A proline sits in a loop of the target, a DUF7344 domain-containing protein from Halobacteriales, just after a pair of acidic residues. That loop and a nearby strand form the site that a nanobody (VHH) binder addresses here. All structures and binding effects come from computation, not from measurement.

Target sequence: MERPPASATMDLSLEDALDCLSNKRRRHTIDIVDASDEPLSLSAVAERVAARQYDVDRDAVTGKQRKAVYTGLYQAHMGKLTAVDAVAFDERAKVLEPAENTAGLAHTLRWLRTQFSGGQRERPRP

Starting binder: EVQLVESGGGLVQAGGSLRLSCAASGFTFSKSAMTWYRQAPGKEREWVAAIFGSGETNYADSVKGRFTISRDNSKNTVYLQMNSLKPEDTAVYYCNVLARSGSRGFPKYWGQGTQVTVSS

Here is the predicted structure of the unmutated complex.
């Protein structure tokens, strides 16, 4: 069983962390931003979240699916993600990038998923 | 070392065009988000346009339809084509990059700027 890193604790209450992680699209967003080797547009993140949510390859994500996820991320989720530094978001350029808590939350998620029967379907193990 | 060098600024009459270039080095250009900002005298720096590694672009409302951002990965260069220029476009134009620099995250790096002056 893999534990969270022994590094310094996140400057984030447990309640706020759990609230942030309570939604599937927010969880996928954190994973995608943490794993990316380049800055991502909100559109690119929405496509990748849609691929994971609908369990399809990225090239099979429909325009309707991507738009639904994009709208939900922008209107309902981005504020919650940025408030806890789970991601940083430049609203003008529509750029998402890692923030102070991205890595810690992503690592916490990876561990949490190993503890539940449904967690592996959200993010395959390496 | 990350370096960004802007060029192509100058004096132009209203309605004219200029093409700005930003030559980049010291990072993986294709894995970067490149932006243009501008700063008029006595004003705060204003975001103008962005282009991602994918080629996706976004523009400030004040320049949509007049400015086009593009990138050439073979030359590690970002361009800003500015058409239908107005006196209010007068500013120092800066390119900026978000790029991986060996650590987690994408620190921002800034160029020195190039002056654009639009006369009426």
């Amino acid at each position: 069983m893999e534990r969270p890193p022994a590094s310094a604790t996140m400057d984030l209450s447990l309640e706020d962390a759990l609230d942030c992680l309570s939604n599937k699209r927010r969880r996928h967003t954190i994973d995608i931003v943490d794993a990316s080797d380049e800055p991502l547009s909100l559109s690119a993140v929405a496509e990748r979240v849609a691929a994971r949510q609908y369990d399809v390859d990225r090239d099979a994500v429909t325009g309707k699916q991507r738009k639904a996820v994009y709208t939900g991320l922008y209107q309902a989720h981005m504020g919650k993600l940025t408030a806890v530094d789970a991601v940083a978001f430049d609203e003008r350029a529509k750029v998402l990038e890692p923030a102070e808590n991205t890595a810690g939350l992503a690592h916490t998620l990876r561990w949490l998923r190993t503890q539940f029967s449904g967690g592996q379907r959200e993010r395959p193990r390496p | 070392e990350v370096q960004l060098v802007e060029s192509g600024g100058g004096l132009v009459q209203a309605g004219g065009s200029l093409r700005l270039s930003c030559a980049a080095s010291g990072f993986t250009f294709s894995k970067s988000a490149m932006t243009w900002y501008r700063q008029a005298p006595g004003k705060e720096r204003e975001w103008v346009a962005a282009i991602f590694g994918s080629g996706e672009t976004n523009y400030a409302d004040s320049v949509k339809g007049r400015f086009t951002i593009s990138r050439d990965n073979s030359k590690n260069t970002v361009y800003l084509q500015m058409n239908s220029l107005k006196p209010e476009d007068t500013a120092v134009y800066y390119c900026n990059v978000l790029a991986r620099s060996g650590s987690r995250g994408f620190p921002k790096y800034w160029g020195q700027g190039t002056q654009v002056t639009v006369s009426s």

Numbering runs sequentially along each chain, with no antibody scheme. The proline is the target's Pro39, and the strand includes its Val95 and Glu97. Every swap is made in the binder, on the best design so far, called the parent.

Problem: Is binding predicted to be tighter or looser after swapping Ser30 to Asn and Ala33 to Val, both in CDR1?

Solution: Tighter, and this design becomes the parent. Position 30 only grazes the target's Glu38, before and after. Val33 rests on the target's Pro39 as alanine did, while the binder's Leu98 gains contact with Pro39 and Glu97. A larger nonpolar group plausibly suits the proline ring, but the swaps arrive together, so neither can claim the credit.

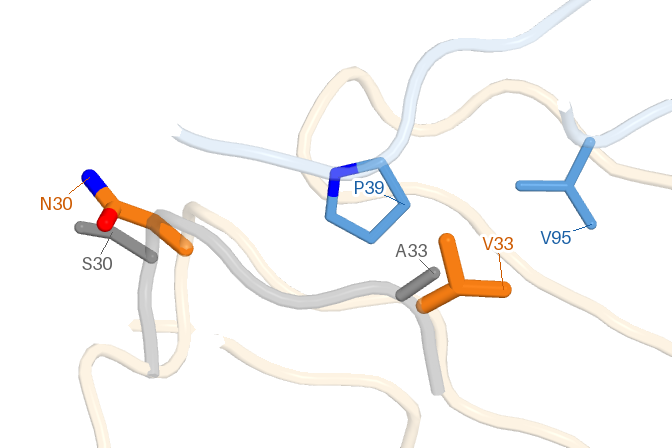
Ala33 to Val and Ser30 to Asn, with old side chains in gray, new ones in orange and the target's Pro39 and Val95 in blue. Each close-up shows one of several predicted models, with close polar atoms joined by dashes; the text counts only contacts that most of the models share.

Problem: Will Glu56 to Asp, in CDR2, let the binder engage the target more strongly in the model?

Solution: No, less strongly, so Glu56 stays. In this parent, glutamate hydrogen-bonds to the target's Ser41 and Ser43, whereas aspartate reaches only Ser41. The binder's Leu98 also loses touch with the target's Val95. The charge is unchanged, so the shorter reach is the likely cause.

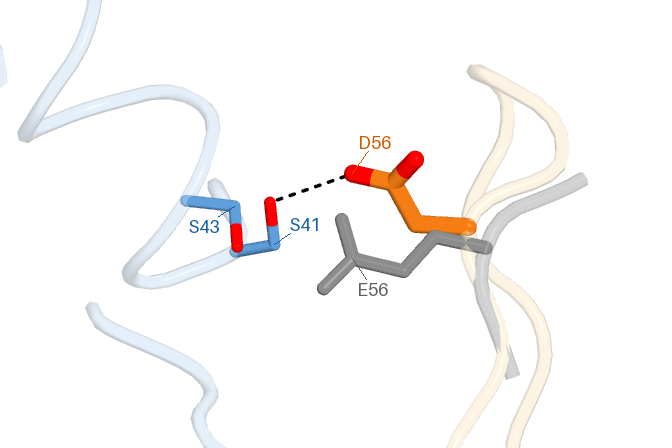
Glu56 to Asp, beside the target's Ser41 and Ser43.

Problem: How does predicted affinity change with Phe106 to Leu, in CDR3?

Solution: It falls sharply, and the swap is dropped. Phenylalanine lies across the target's Asp37, Glu38, Pro39, Glu97 and Pro98, while leucine finds no lasting contact. The binder shifts, its Lys31 leaving the target's Glu38 and its Leu98 leaving Pro39 and Glu97. Being nonpolar is apparently not enough here: the patch seems to need a broad, flat ring.

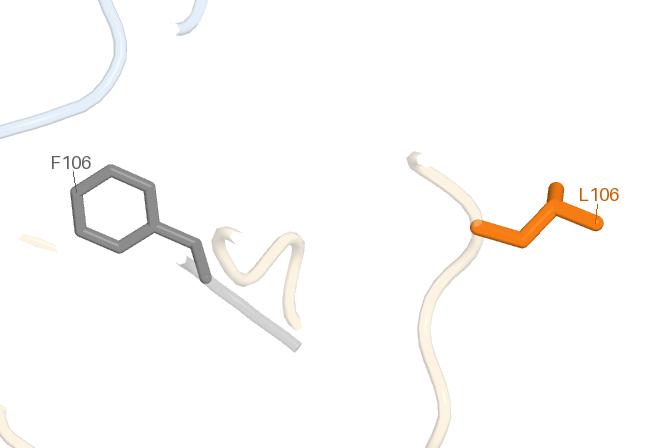
Phe106 to Leu, with the old binder overlaid on the new pose.

Problem: Is Phe106 to Tyr expected to be affinity-enhancing or affinity-reducing?

Solution: Reducing, so the parent stands. Tyrosine keeps most of the ring's packing and adds a hydrogen bond to the backbone of the target's Glu38. However, it gives up the target's Asp37, and the binder's Leu98 comes off the target's Val95. A hydroxyl must shed water to bond at an interface, and here the new bond may not repay the cost.

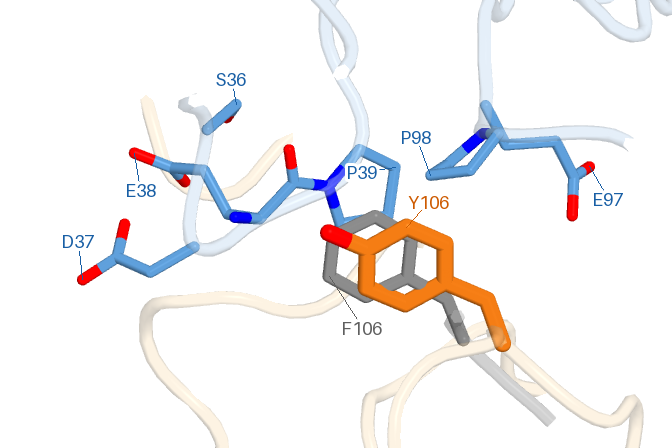
Phe106 to Tyr, among the target's Ser36 to Pro39, Glu97 and Pro98.

Problem: What effect do Arg100 to Glu and Arg104 to Tyr, both in CDR3, have on computed affinity?

Solution: No discernible effect, and neither is kept. Arg100's hydrogen bond to the backbone of the target's Ser36 disappears, as does Arg104's salt bridge with the target's Asp34. Glu100 only brushes the target's Pro39 and Glu97, while Tyr104 settles against its Glu2, Arg3, Pro4 and Glu97.

The binder shifts as well. Its Leu98 trades Pro39 and Glu97 for the target's Asp90, and its Phe106 leaves Asp37. Its Ala99 meets Pro39, and its Gly105 backbone bonds to Glu97. Gains and losses seem to cancel.

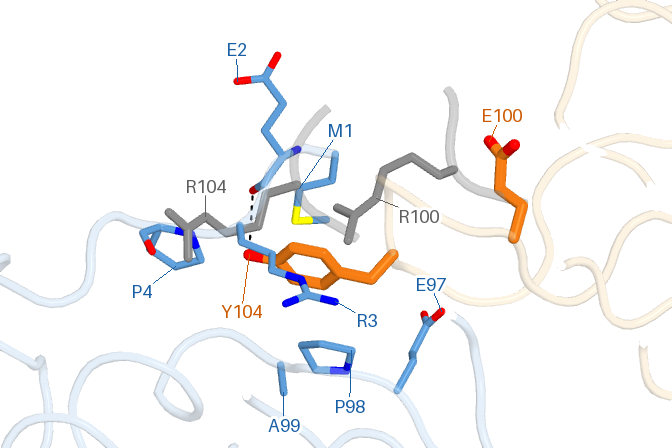
Arg104 to Tyr and Arg100 to Glu near the target's Glu2, Arg3, Pro4 and Glu97, with the old binder overlaid on the new pose.

Problem: Is the design with Val33 to Leu predicted to bind less or more avidly than the parent?

Solution: More avidly, and it becomes the new parent. Valine touches only the target's Pro39, whereas leucine spans Pro39 and Val95. The binder's Leu98 gives up Val95 and its Phe106 gives up the target's Glu97, yet the design still gains. Leucine's extra length probably fills the nonpolar space between loop and strand.

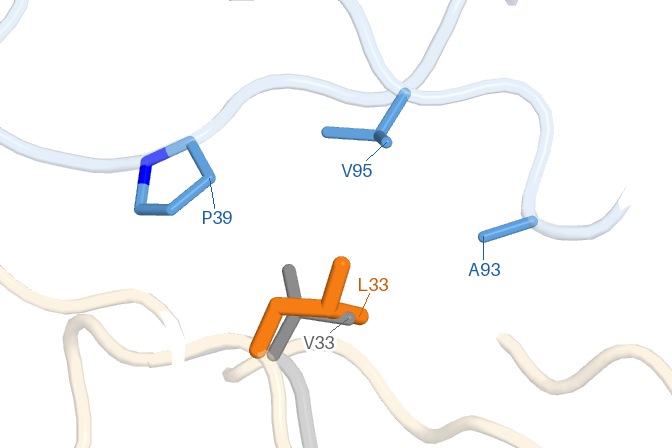
Val33 to Leu, with the target's Pro39, Ala93 and Val95.

Problem: Tighter or looser predicted binding after Leu98 to Phe, in CDR3?

Solution: Much looser, so Leu98 remains. Leucine packs against the target's Pro39 and Glu97, but phenylalanine holds only Glu97. Farther away, the binder's Lys31 and Asn58 lose their packing on the target's Glu38 and Ala93, respectively. The rigid ring probably fits poorly beside the proline and unsettles the wider interface.

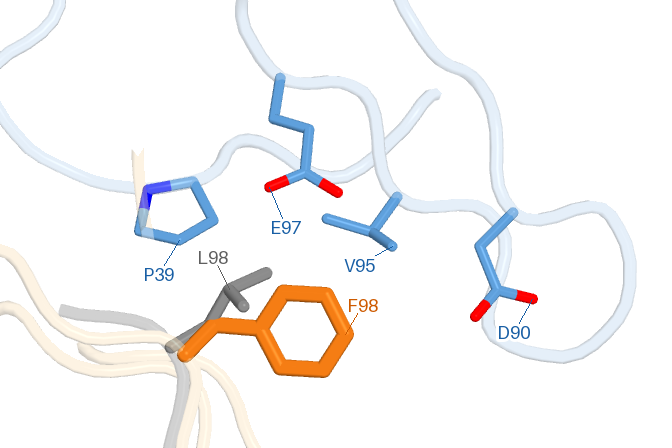
Leu98 to Phe, with the target's Pro39, Asp90, Val95 and Glu97.

Problem: With Leu33 in place, will Phe106 to Tyr let the modelled binder engage the target more strongly?

Solution: No, about as strongly, and Phe106 is retained. Tyrosine hydrogen-bonds to the backbone of the target's Ser36 and Glu38, and exchanges packing on Asp37 for packing on Glu97. This time no contact is lost elsewhere, which may explain why the earlier penalty is absent. The same swap can fare differently in a different parent.

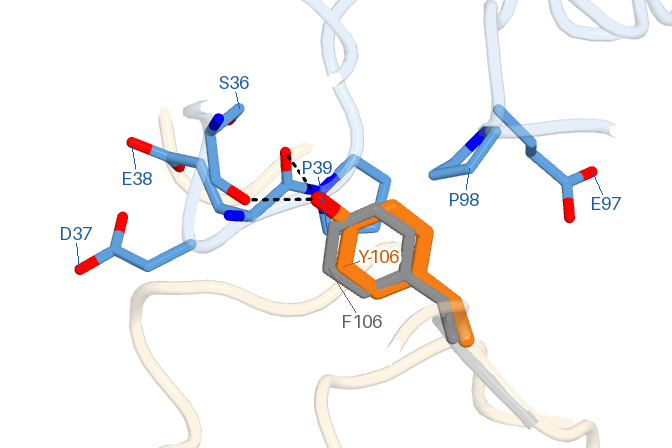
Phe106 to Tyr, beside the target's Ser36 to Pro39, Glu97 and Pro98.

Problem: What happens to predicted affinity with Arg100 to Thr?

Solution: It holds steady, and the parent is unchanged. Arginine's hydrogen bond to the backbone of the target's Ser36 gives way to one from threonine to the backbone of Asp37. The binder's Phe106 also regains the target's Glu97. One backbone bond seems as useful as the other, and a positive charge looks dispensable here.

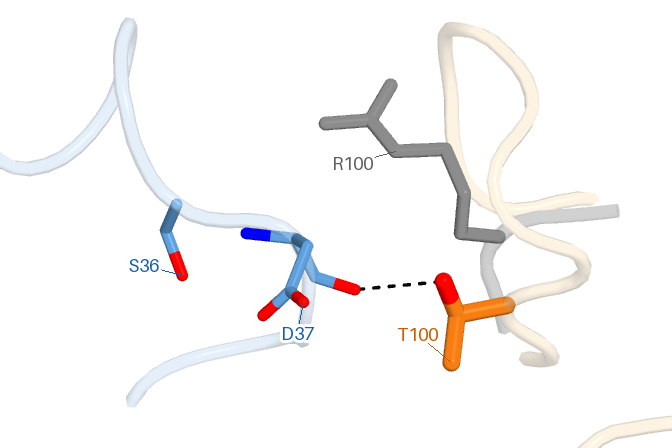
Arg100 to Thr, next to the target's Ser36 and Asp37.

Problem: Are Leu33 to Met and Phe106 to Asn together expected to enhance or reduce affinity?

Solution: They are expected to reduce it greatly, and both are discarded. Methionine keeps the target's Pro39 and Val95 and adds Ala93. Asparagine, however, loses the ring's whole patch and scarcely reaches the target's Glu97. The binder shifts, and its Asn58 stops packing on Ala93. Given the result with Leu106, the missing ring is the likelier cause, though methionine is never tested alone.

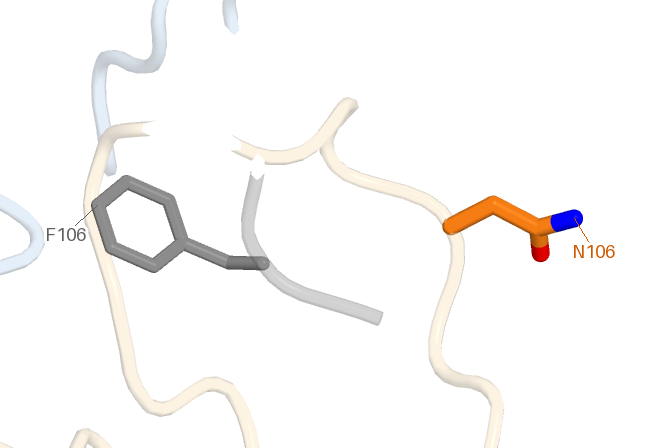
Phe106 to Asn, with the old binder overlaid on the new pose.

Problem: How does Leu33 to Trp affect the binder's computed affinity for the target?

Solution: Affinity decreases steeply, so Leu33 stays. Tryptophan still touches the target's Pro39 and Val95 and extends to Ala93, but the binder's Asn58 loses its packing on that alanine. The contacts alone hardly explain so large a drop. The bulky ring may be too big for the space that leucine fills.

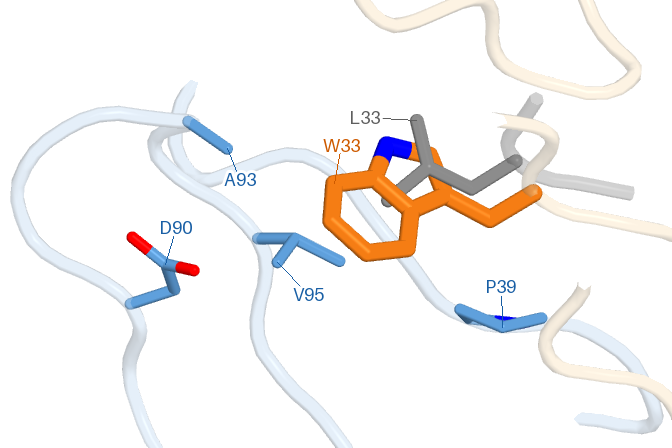
Leu33 to Trp, with the target's Pro39, Asp90, Ala93 and Val95.

Problem: Should the design with Asn58 to Asp, in CDR2, be expected to bind less or more avidly than the parent?

Solution: Less avidly, and Asn58 is kept. Asparagine packs against the target's Ala93 and hydrogen-bonds to its backbone. Aspartate makes no stable contact, and the binder's framework Trp47 loses Ala93 too. An amide can donate a hydrogen bond to a backbone carbonyl and a carboxylate cannot, which probably accounts for the difference.

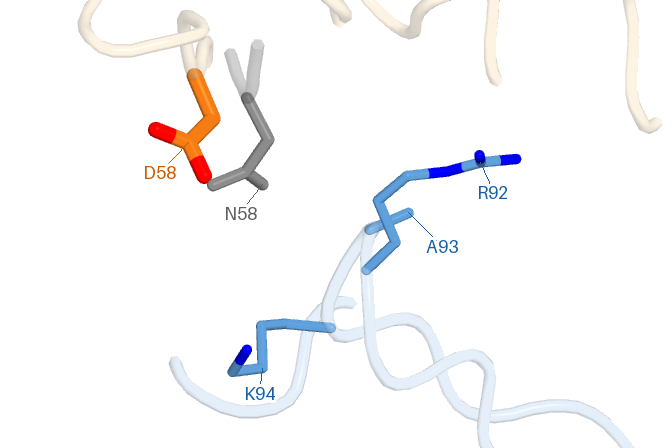
Asn58 to Asp, facing the target's Arg92, Ala93 and Lys94.

Problem: Does the model give tighter or looser binding after Phe52 to Asn, in CDR2?

Solution: Far looser, and the swap is rejected. Phenylalanine covers the target's Leu40, Ser41 and Val95. With asparagine, the binder has no reliably predicted placement, so its new contacts cannot be read. A small polar side chain presumably cannot replace that wide nonpolar face.

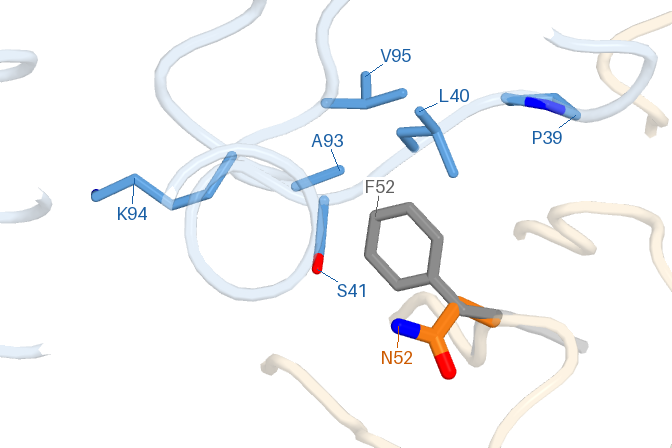
Phe52 to Asn, overlaid on the parent's pose near the target's Leu40, Ser41 and Val95.

Problem: Will Asn30 to Arg let the binder engage the target more strongly, according to the prediction?

Solution: No, about as strongly, so Asn30 carries on. Both side chains merely skim the target's Glu38, and no salt bridge appears despite the opposite charges. This indifference suggests, without proving it, that position 33 drove the gain from the first pair of swaps.

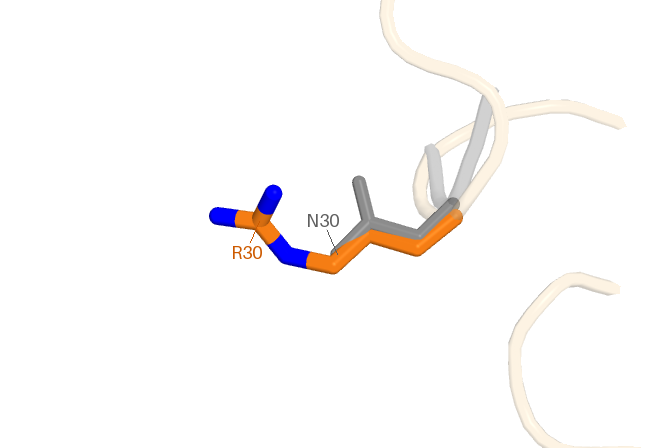
Asn30 to Arg, shown in close-up.

Problem: What change in predicted affinity follows Leu33 to Ser?

Solution: It falls a long way, and the parent stands. Leucine's packing on the target's Pro39 and Val95 is removed, and the model no longer settles on a trustworthy pose. Serine is probably both too small and too polar for this spot.

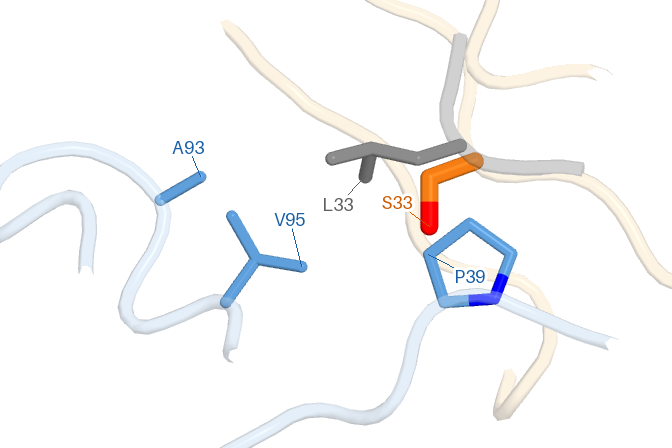
Leu33 to Ser, overlaid on the parent's pose beside the target's Pro39, Ala93 and Val95.

The best design overall carries Ser30 to Asn and Ala33 to Leu. It is predicted to bind far better than the starting binder, with a confidently modelled interface.

Final binder: EVQLVESGGGLVQAGGSLRLSCAASGFTFNKSLMTWYRQAPGKEREWVAAIFGSGETNYADSVKGRFTISRDNSKNTVYLQMNSLKPEDTAVYYCNVLARSGSRGFPKYWGQGTQVTVSS

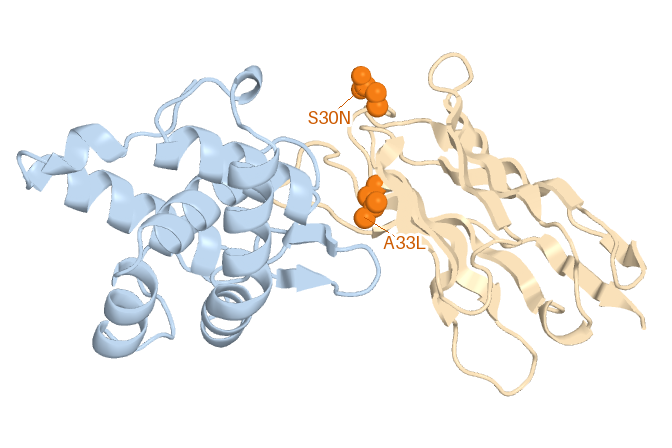
The final complex, with the target in pale blue, the binder in pale orange and the side chains that differ from the start as orange spheres.

The predictions favor a binder that covers the target's Pro39 and Val95 with well-fitted nonpolar side chains. Leucine at binder position 33 bridges the two, and leucine at 98 meets the proline and Glu97. Aromatic rings belong at 52, over the target's Leu40, Ser41 and Val95, and at 106, over Asp37 to Pro39 and Pro98. Tyrosine at 106 at best matches phenylalanine.

Around this core, the predictions favor the reach of glutamate at 56 and the amide of asparagine at 58. The binder's Lys31 forms a salt bridge with the target's Asp37, its Tyr37 hydrogen-bonds to Arg92, and its Trp47 packs on Arg92 and Ala93, though none of these is varied. Positions 30 and 100 appear tolerant. The things to avoid are bulky rings at 33 or 98, serine at 33, aspartate at 56 or 58, and the loss of the ring at 52 or 106.